Designing a minibinder against 12275_t:CDS:1 from Diversisporales

The chemical problem here is to cover a long, largely hydrophobic stretch of helices while accommodating the charged side chains and exposed backbone around its edges. The target is 12275_t:CDS:1 from Diversisporales, possibly just one domain of it, and the binder is a 71-residue minibinder with three helices. Nothing here has been made or tested: structures and binding effects alike are computed.

Target sequence: MSSEEPITFDTTVLNDIFKTVWKKRKTKARKDALLLSAEYLRLFTDEAISRAAIVAKKDYPGATLPRLEAHHLEKVITNSNSIVKMTNEDIAPQLTRDF

Starting binder: MKELTLEFLNILKESKRLKVEFMKRFLEGMKSLGIVFDDEDEDDEEFDKKLSKKMNELLENYIKKVKKKMS

The predicted pose of the binder on its target:
Amino acid sequence: MSSEEPITFDTTVLNDIFKTVWKKRKTKARKDALLLSAEYLRLFTDEAISRAAIVAKKDYPGATLPRLEAHHLEKVITNSNSIVKMTNEDIAPQLTRDF
Amino acid sequence: MKELTLEFLNILKESKRLKVEFMKRFLEGMKSLGIVFDDEDEDDEEFDKKLSKKMNELLENYIKKVKKKMS
């Protein structure tokens, strides 16, 4: 039984971001698409955090709890193609139900 | 780990450049799935500034949720 509820991004704020991005103001996201987008961002963020930790551990071998620094995030973010690929695989079952 | 999550999110929130890049990579991923978004100007300083402000709001909300779960 999955009783632990993951922390999620606010879909209202996320929708505001989408309105900023879309050139055509008539474009709007369905509620299901917003929920899916928030879940994608959560998975994307979780993977980025995990990879940043791996990068930090490589910089500080022997440290039990390496500290994250901005250059660790930069390395992960600029090389995020594999994060996109993994996140797409994780979310694919939900996409086939809605699209 | 919630501690690593907060470290990541705080560093991200404090850097305009990293916030903008992170969000652009997320949007690229969603485009590849067919969750469709129109293209915007890639080097528009005004767009980057707006995106950064909205991202700050999103991150602040998320950080508060993470902190509540820790306490």
């Amino acid at each position: 039984m999955s009783s632990e509820e993951p922390i999620t991004f606010d879909t209202t704020v996320l929708n505001d971001i989408f309105k900023t991005v879309w050139k055509k103001r008539k474009t709007k996201a369905r509620k299901d698409a917003l929920l899916l987008s928030a879940e994608y961002l959560r998975l994307f963020t979780d993977e980025a955090i995990s990879r940043a930790a791996i990068v930090a551990k490589k910089d500080y071998p022997g440290a039990t709890l390496p500290r994250l620094e901005a250059h660790h995030l930069e390395k992960v973010i600029t090389n995020s193609n594999s994060i996109v690929k993994m996140t797409n695989e994780d979310i694919a079952p939900q996409l086939t139900r809605d699209f | 780990m919630k501690e690593l999550t907060l470290e990541f999110l705080n560093i991200l929130k404090e850097s305009k450049r990293l916030k903008v890049e992170f969000m652009k990579r997320f949007l690229e991923g969603m485009k590849s799935l067919g969750i469709v978004f129109d293209d915007e100007d890639e080097d528009d300083e005004e767009f980057d500034k707006k995106l950064s402000k909205k991202m700050n709001e999103l991150l602040e909300n998320y950080i508060k949720k993470v902190k509540k779960k820790m306490s």

Every mutation is in the binder. Each variant is compared with the parent sequence, meaning the best design so far, and is carried forward only if it improves on it.

1. p.Val36Leu changes a loop residue that only grazes target Trp22. The model predicts essentially unaltered binding. Leucine rests against target Phe18 and Trp22, but the binder's second helix loses some contacts around target Ile77, which may offset the gain.

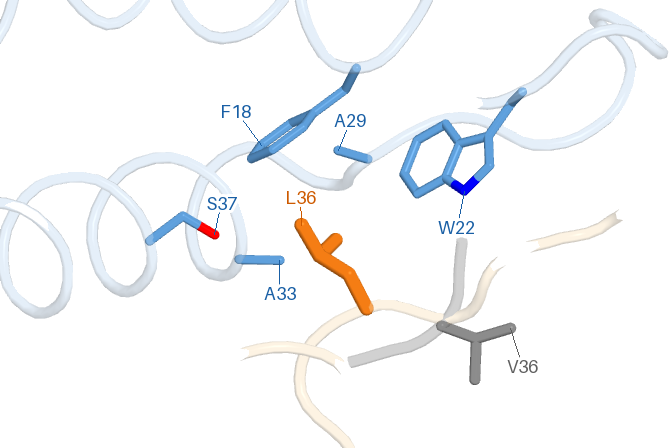
p.Val36Leu near target Phe18 and Trp22, with the old side chain gray, the new one orange and target residues blue. Throughout, dashed lines are the polar contacts of just the one model drawn; the discussion ignores those that don't recur across predictions.

2. p.Leu18Met alters a second-helix residue lying against target Ala70, Glu74 and Ile77. In the prediction, it matches the parent sequence. Methionine keeps those partners and adds target Leu73, so either flexible hydrophobic side chain seems to serve.

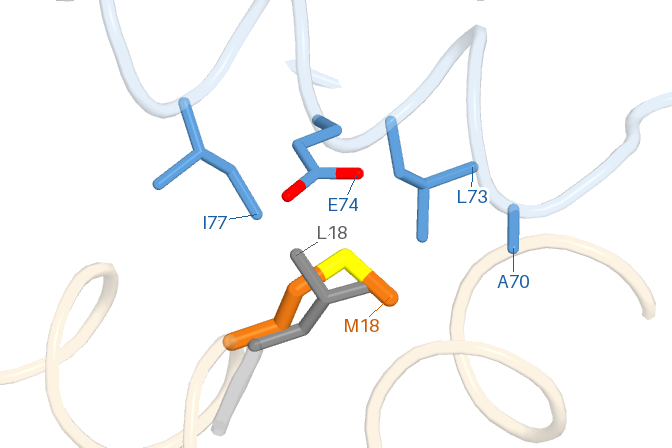
p.Leu18Met with target Ala70, Leu73, Glu74 and Ile77.

3. p.Met1Ser replaces the N-terminal residue, which has no lasting contact with the target. Predicted recognition of the target improves, and this variant becomes the parent sequence. Serine makes no lasting contact either, although binder Leu4 now reaches target Ala53. Serine may favor the start of the first helix, but the contacts do not really explain the gain.

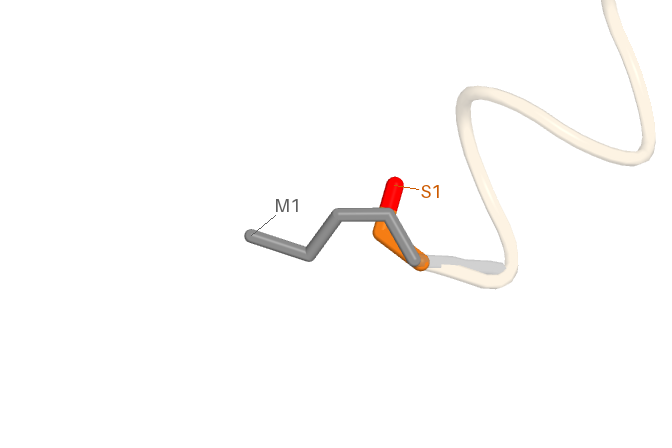
p.Met1Ser, with no target residue close enough to be drawn.

4. p.Arg17Gln removes the second-helix arginine that forms a salt bridge with target Glu74. Modelled binding is about unchanged. Glutamine finds no stable partner, suggesting that this ion pair contributes little, as is common where water competes for the charges.

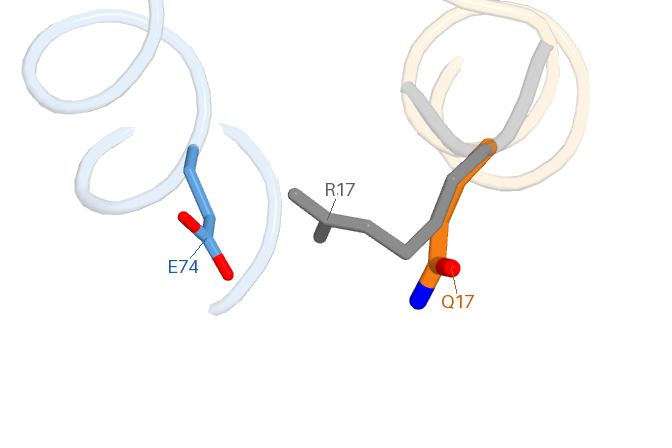
p.Arg17Gln beside target Glu74.

5. p.Phe22Met swaps a second-helix ring that sits against target Phe44, Thr45 and Ile77. The substitution is predicted to keep level with the parent sequence. Methionine reaches the same residues, so hydrophobic bulk probably matters more here than aromaticity.

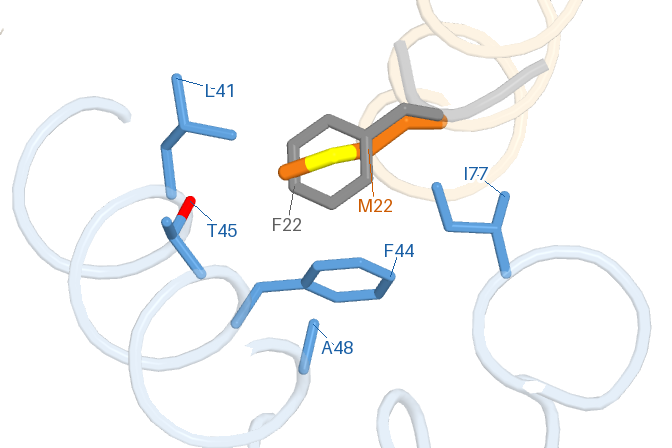
p.Phe22Met with target Phe44, Thr45 and Ile77.

6. p.Gly29Leu adds a side chain where the second helix only skims target Tyr40, Val84 and Asn88. Computed recognition is about equal to that of the parent sequence. Leucine meets target Phe44 and Thr87, while binder Phe26 loses target Leu14 and binder Leu33 loses target Asn88. Filling the gap may simply redistribute the packing.

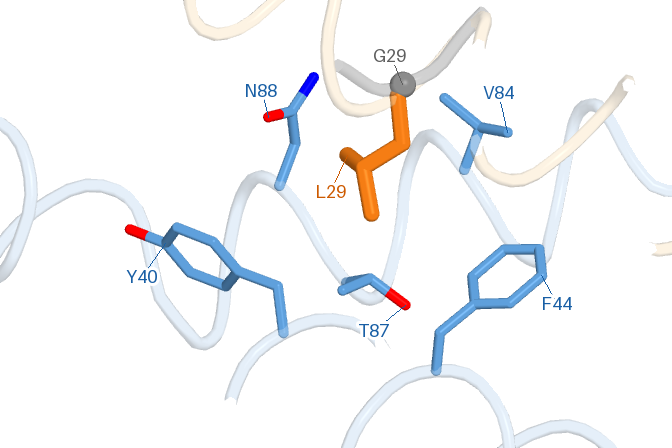
p.Gly29Leu among target Tyr40, Phe44, Val84, Thr87 and Asn88.

7. p.Lys69Met replaces a third-helix lysine that pairs with target Glu4, hydrogen bonds to the Glu5 backbone and leans on Ile7. The model shows no real change in binding. Methionine lies against target Glu4 and Ile7 without either polar bond, so nonpolar contact appears sufficient to hold the level.

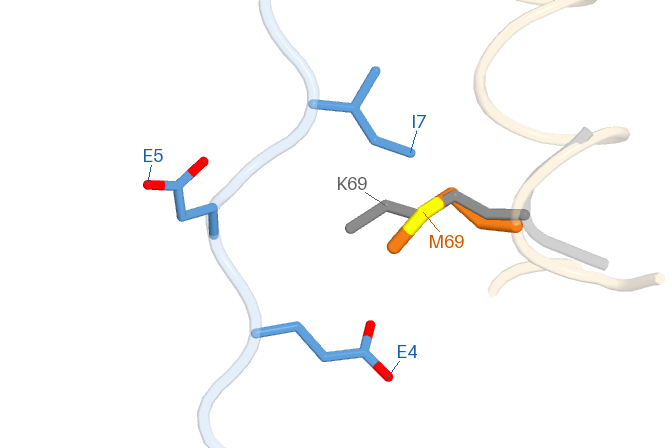
p.Lys69Met with target Glu4, Glu5 and Ile7.

8. p.Glu21Asp shortens a second-helix side chain resting on target Ile77. It is expected to perform much like the parent sequence. Aspartate hardly reaches Ile77, which suggests that this contact is dispensable.

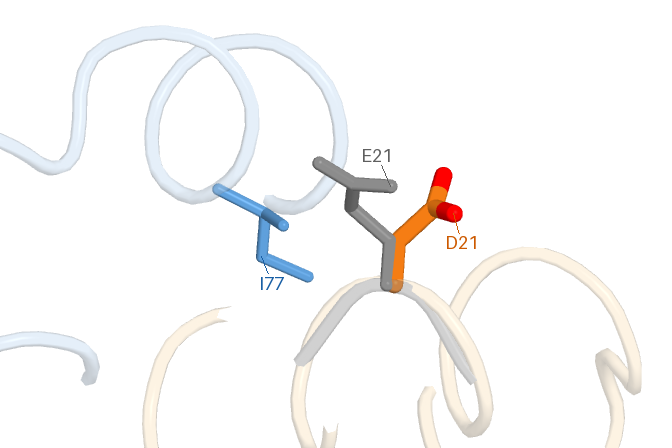
p.Glu21Asp beside target Ile77.

9. p.Leu33Tyr enlarges a second-helix residue touching target Tyr40, Asn88 and Leu95. Predicted recognition stays comparable to the parent's. Tyrosine keeps these partners, adds target Ala92 and hydrogen bonds to both the side chain and backbone of Asn88. The cost of stripping water from those polar groups may cancel the benefit.

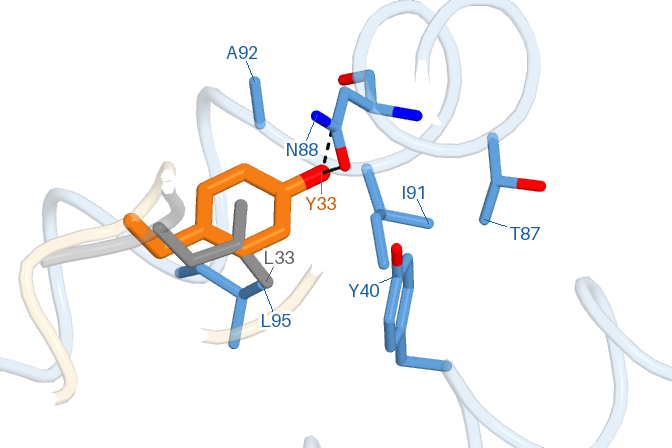
p.Leu33Tyr with target Tyr40, Asn88, Ala92 and Leu95.

10. p.Gly29Leu returns with p.Leu33Val and p.Asp39Glu. In the parent sequence, Gly29 skims the target, Leu33 touches target Tyr40, Asn88 and Leu95, and loop residue Asp39 rests on target Trp22. Binding is modelled as roughly unaltered. Leu29 covers target Tyr40, Phe44, Val84 and Thr87, Val33 trades Asn88 for Ala92, and Glu39 forms a backbone hydrogen bond with target Val21. This region seems to accept several packing arrangements.

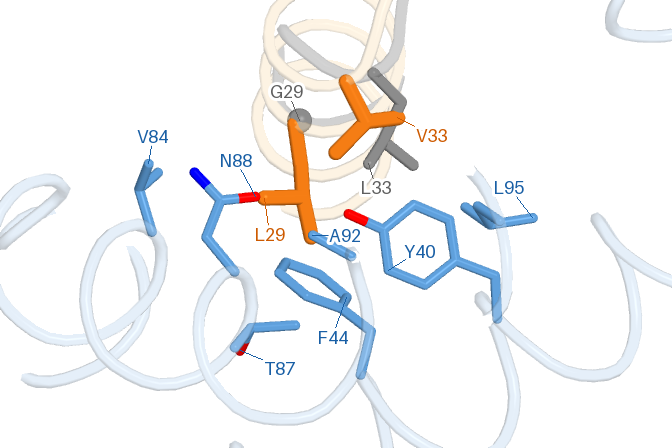
p.Leu33Val and p.Gly29Leu with target Tyr40, Phe44, Val84, Thr87, Ala92 and Leu95.

11. p.Asp38Tyr, p.Glu57His and p.Lys65Pro come together. Loop residue Asp38 grazes target Lys24; in the third helix, Glu57 touches target Val13, while Lys65 lies on target Ile7 and hydrogen bonds to the Thr8 backbone. The set is predicted to underperform the parent sequence. Tyr38 makes only glancing contact, His57 keeps Val13, and Pro65 keeps Ile7 but loses the hydrogen bond. Proline lacks the amide hydrogen a helix needs, making it the likeliest cause, though it is not tested alone.

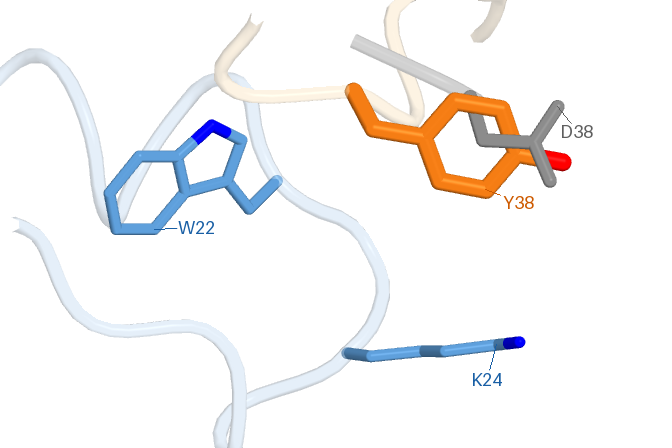
p.Asp38Tyr near target Trp22 and Lys24.

12. p.Thr5Trp puts a large ring at a first-helix position touching target Ile49. Modelled recognition is on a par with the parent's. Tryptophan spreads over target Phe9, Thr45, Asp46 and Ile49 and hydrogen bonds to Asp46. There is room for it, but the contacts do not explain why it brings no gain.

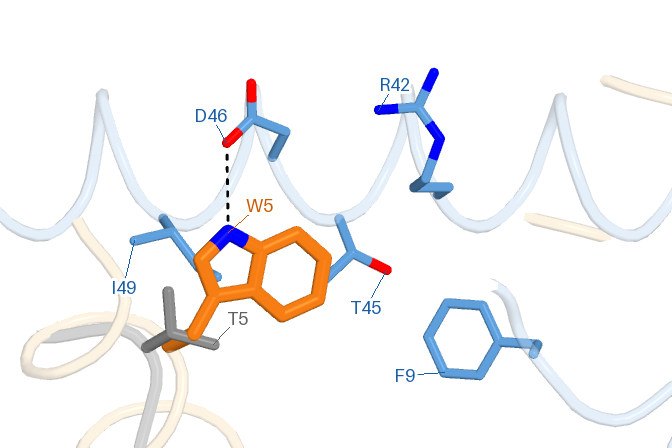
p.Thr5Trp with target Phe9, Thr45, Asp46 and Ile49.

13. p.Phe8Leu is combined with p.Glu21Ala and p.Arg25Tyr. First-helix Phe8 nestles among target Ala48, Ile49, Ala52, Leu68 and Leu73; in the second helix, Glu21 touches target Ile77, and Arg25 hydrogen bonds to target Asn81 and the Thr78 backbone. The model predicts impaired binding. Leu8 no longer reaches Ala52 or Leu68, Ala21 scarcely meets Ile77, and Tyr25 lies on Ile77 and Ser80 without hydrogen bonding. An underfilled pocket at position 8 is a plausible cause, but the three effects cannot be separated.

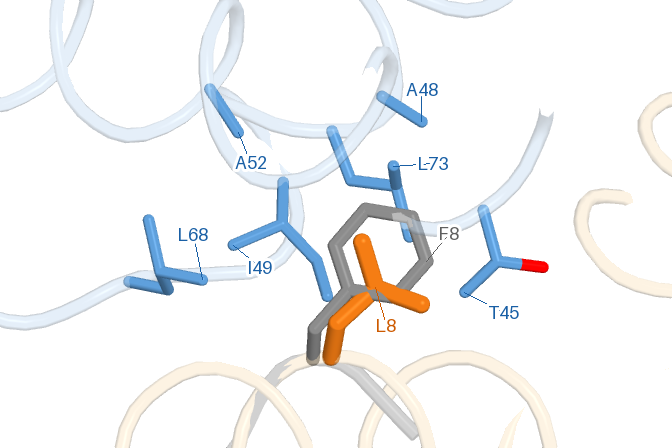
p.Phe8Leu among target Ala48, Ile49, Ala52, Leu68 and Leu73.

14. p.Ile11Val, p.Arg25Gln and p.Phe26Leu each shrink a side chain. First-helix Ile11 touches target Leu68, Glu69, Ala70 and Leu73, Arg25 bonds to target Thr78 and Asn81, and second-helix Phe26 contacts target Leu14, Phe18, Tyr40, Leu41 and Phe44. The set is computed to match the parent sequence. Val11 retains Ala70 and Leu73, Gln25 hydrogen bonds to target Ser80, and Leu26 retains Tyr40, Leu41 and Phe44. Preserving each position's hydrophobic or polar character may be enough.

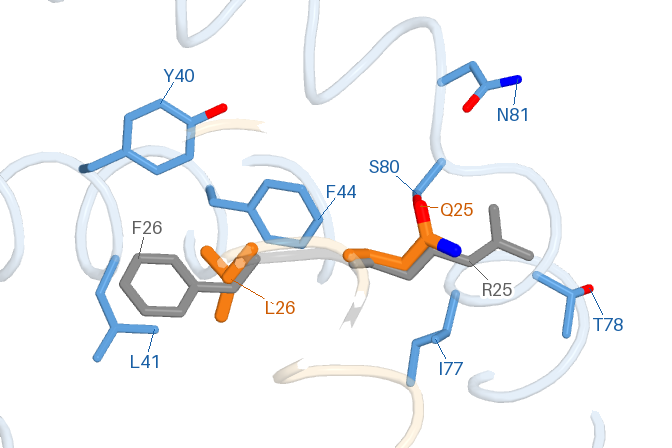
p.Phe26Leu and p.Arg25Gln with target Tyr40, Leu41, Phe44, Thr78, Ser80 and Asn81.

15. p.Phe37Pro, p.Glu57Lys and p.Lys69Arg span the loop and third helix. Phe37 rests on target Trp22, Glu57 on target Val13, and Lys69 engages target Glu4, Glu5 and Ile7. Predicted recognition improves over the parent sequence, and all three mutations are carried forward. Pro37 keeps Trp22 and adds target Thr27, to which binder Asp39 now hydrogen bonds. Lys57 keeps Val13, and Arg69 retains the lysine's interactions while packing against Glu4. Proline may stiffen the loop, and Lys57 may suit nearby target Asp16, but no mutation can be credited individually.

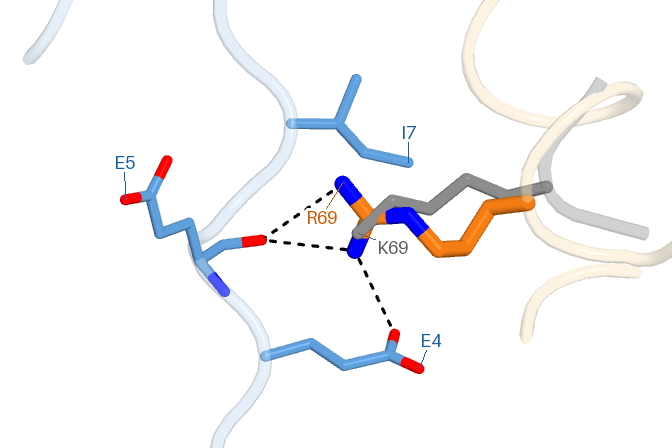
p.Lys69Arg with target Glu4, Glu5 and Ile7.

16. p.Asn61Ile changes a third-helix residue that just brushes target Asp10 and Val13. Predicted binding is largely unaltered. Isoleucine settles against Asp10, an acidic partner that probably offers little hydrophobic reward.

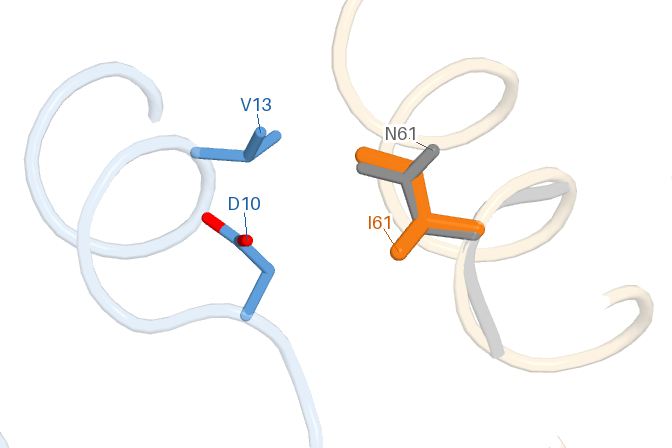
p.Asn61Ile beside target Asp10 and Val13.

17. p.Val36Leu and p.Asn61Ile reappear with p.Leu58Ala. Val36 now touches target Phe18 and Trp22, Asn61 brushes target Asp10 and Val13, and third-helix Leu58 contacts target Phe9, Val13, Leu14 and Ile17. In the model, the set holds even with the parent sequence. Leu36 keeps its partners and Ile61 meets Asp10, while Ala58 retains only Val13. The contacts do not explain why losing so much packing is tolerated.

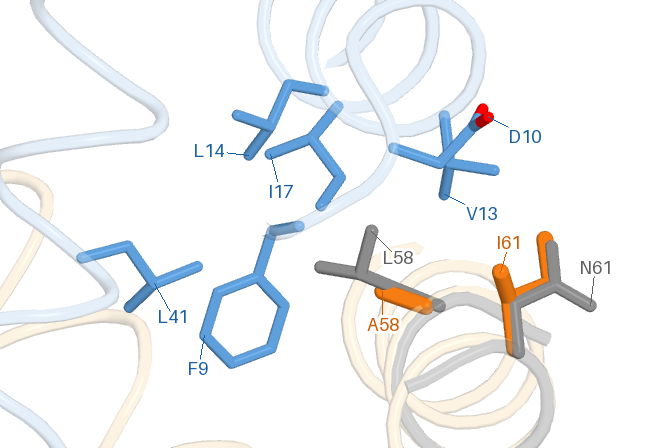
p.Leu58Ala and p.Asn61Ile with target Phe9, Asp10, Val13, Leu14 and Ile17.

18. p.Leu33Val, this time alone, trims the residue touching target Tyr40, Asn88 and Leu95. Expected recognition is about the same as the parent's. Valine keeps only Asn88, but binder Ile35 picks up target Ser37 and Tyr40, perhaps compensating.

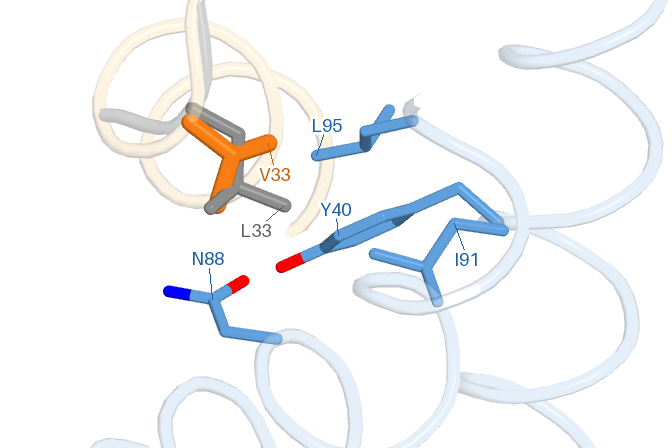
p.Leu33Val with target Tyr40, Asn88 and Leu95.

19. p.Met23Lys, p.Gly29Asn and p.Glu42Leu are applied together. Second-helix Met23 touches target Ile17, Gly29 skims target Tyr40, Val84 and Asn88, and loop residue Glu42 lies against target Lys23 while forming a backbone hydrogen bond with target Val21. The model indicates impaired binding. Lys23 and Leu42 of the binder make no lasting target contact, while Asn29 meets Tyr40 and Val84. Placing a charge beside hydrophobic Ile17 could be costly, as could losing the loop contacts, but neither is isolated.

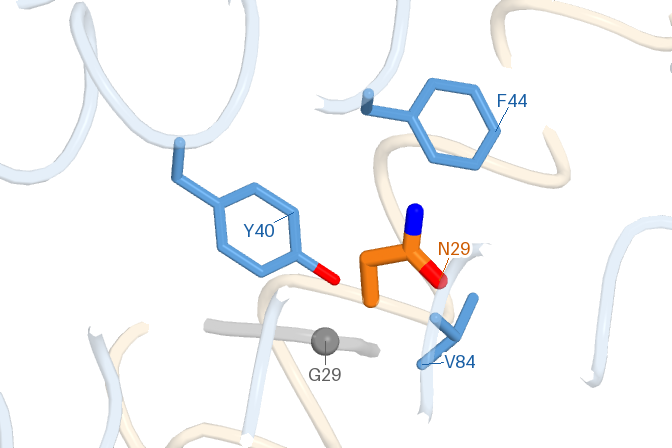
p.Gly29Asn near target Tyr40, Phe44 and Val84.

The best design overall is variant 15, carrying p.Met1Ser, p.Phe37Pro, p.Glu57Lys and p.Lys69Arg. It is predicted to bind better than the starting design, and its interface is modelled with confidence.

Final binder: SKELTLEFLNILKESKRLKVEFMKRFLEGMKSLGIVPDDEDEDDEEFDKKLSKKMNKLLENYIKKVKKRMS

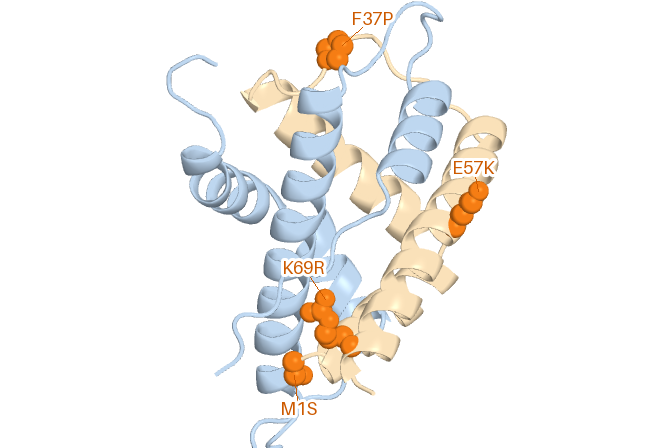
The final complex, with the target pale blue, the binder pale orange and side chains that differ from the start as orange spheres.

For this target, the predictions favor a continuous hydrophobic face. Binder Phe8 and Ile11 cover the patch around target Leu68 and Leu73, while Leu18, Phe22, Met23, Phe26, Leu27 and Met30 cover the surface running from target Ile77 through Phe44 to Phe18. Methionine serves at 18 or 22, and somewhat smaller hydrophobic residues are accepted at 11 and 26 in combination. Extra bulk at 5, 29, 33 or 36 brings no predicted gain.

At the edges, the favored design has serine at position 1 and combines Pro37 against target Trp22 and Thr27, Lys57 against target Val13, and Arg69 against target Glu4. Binder Tyr62 and Lys65 hydrogen bond to the backbone of the target's N-terminal strand, whereas the salt bridges from positions 17 and 69 each appear expendable. The changes to avoid, suspected only from combined mutations, are proline within the third helix, a smaller side chain at 8, a charge at 23 and disruption of the loop contacts at 42.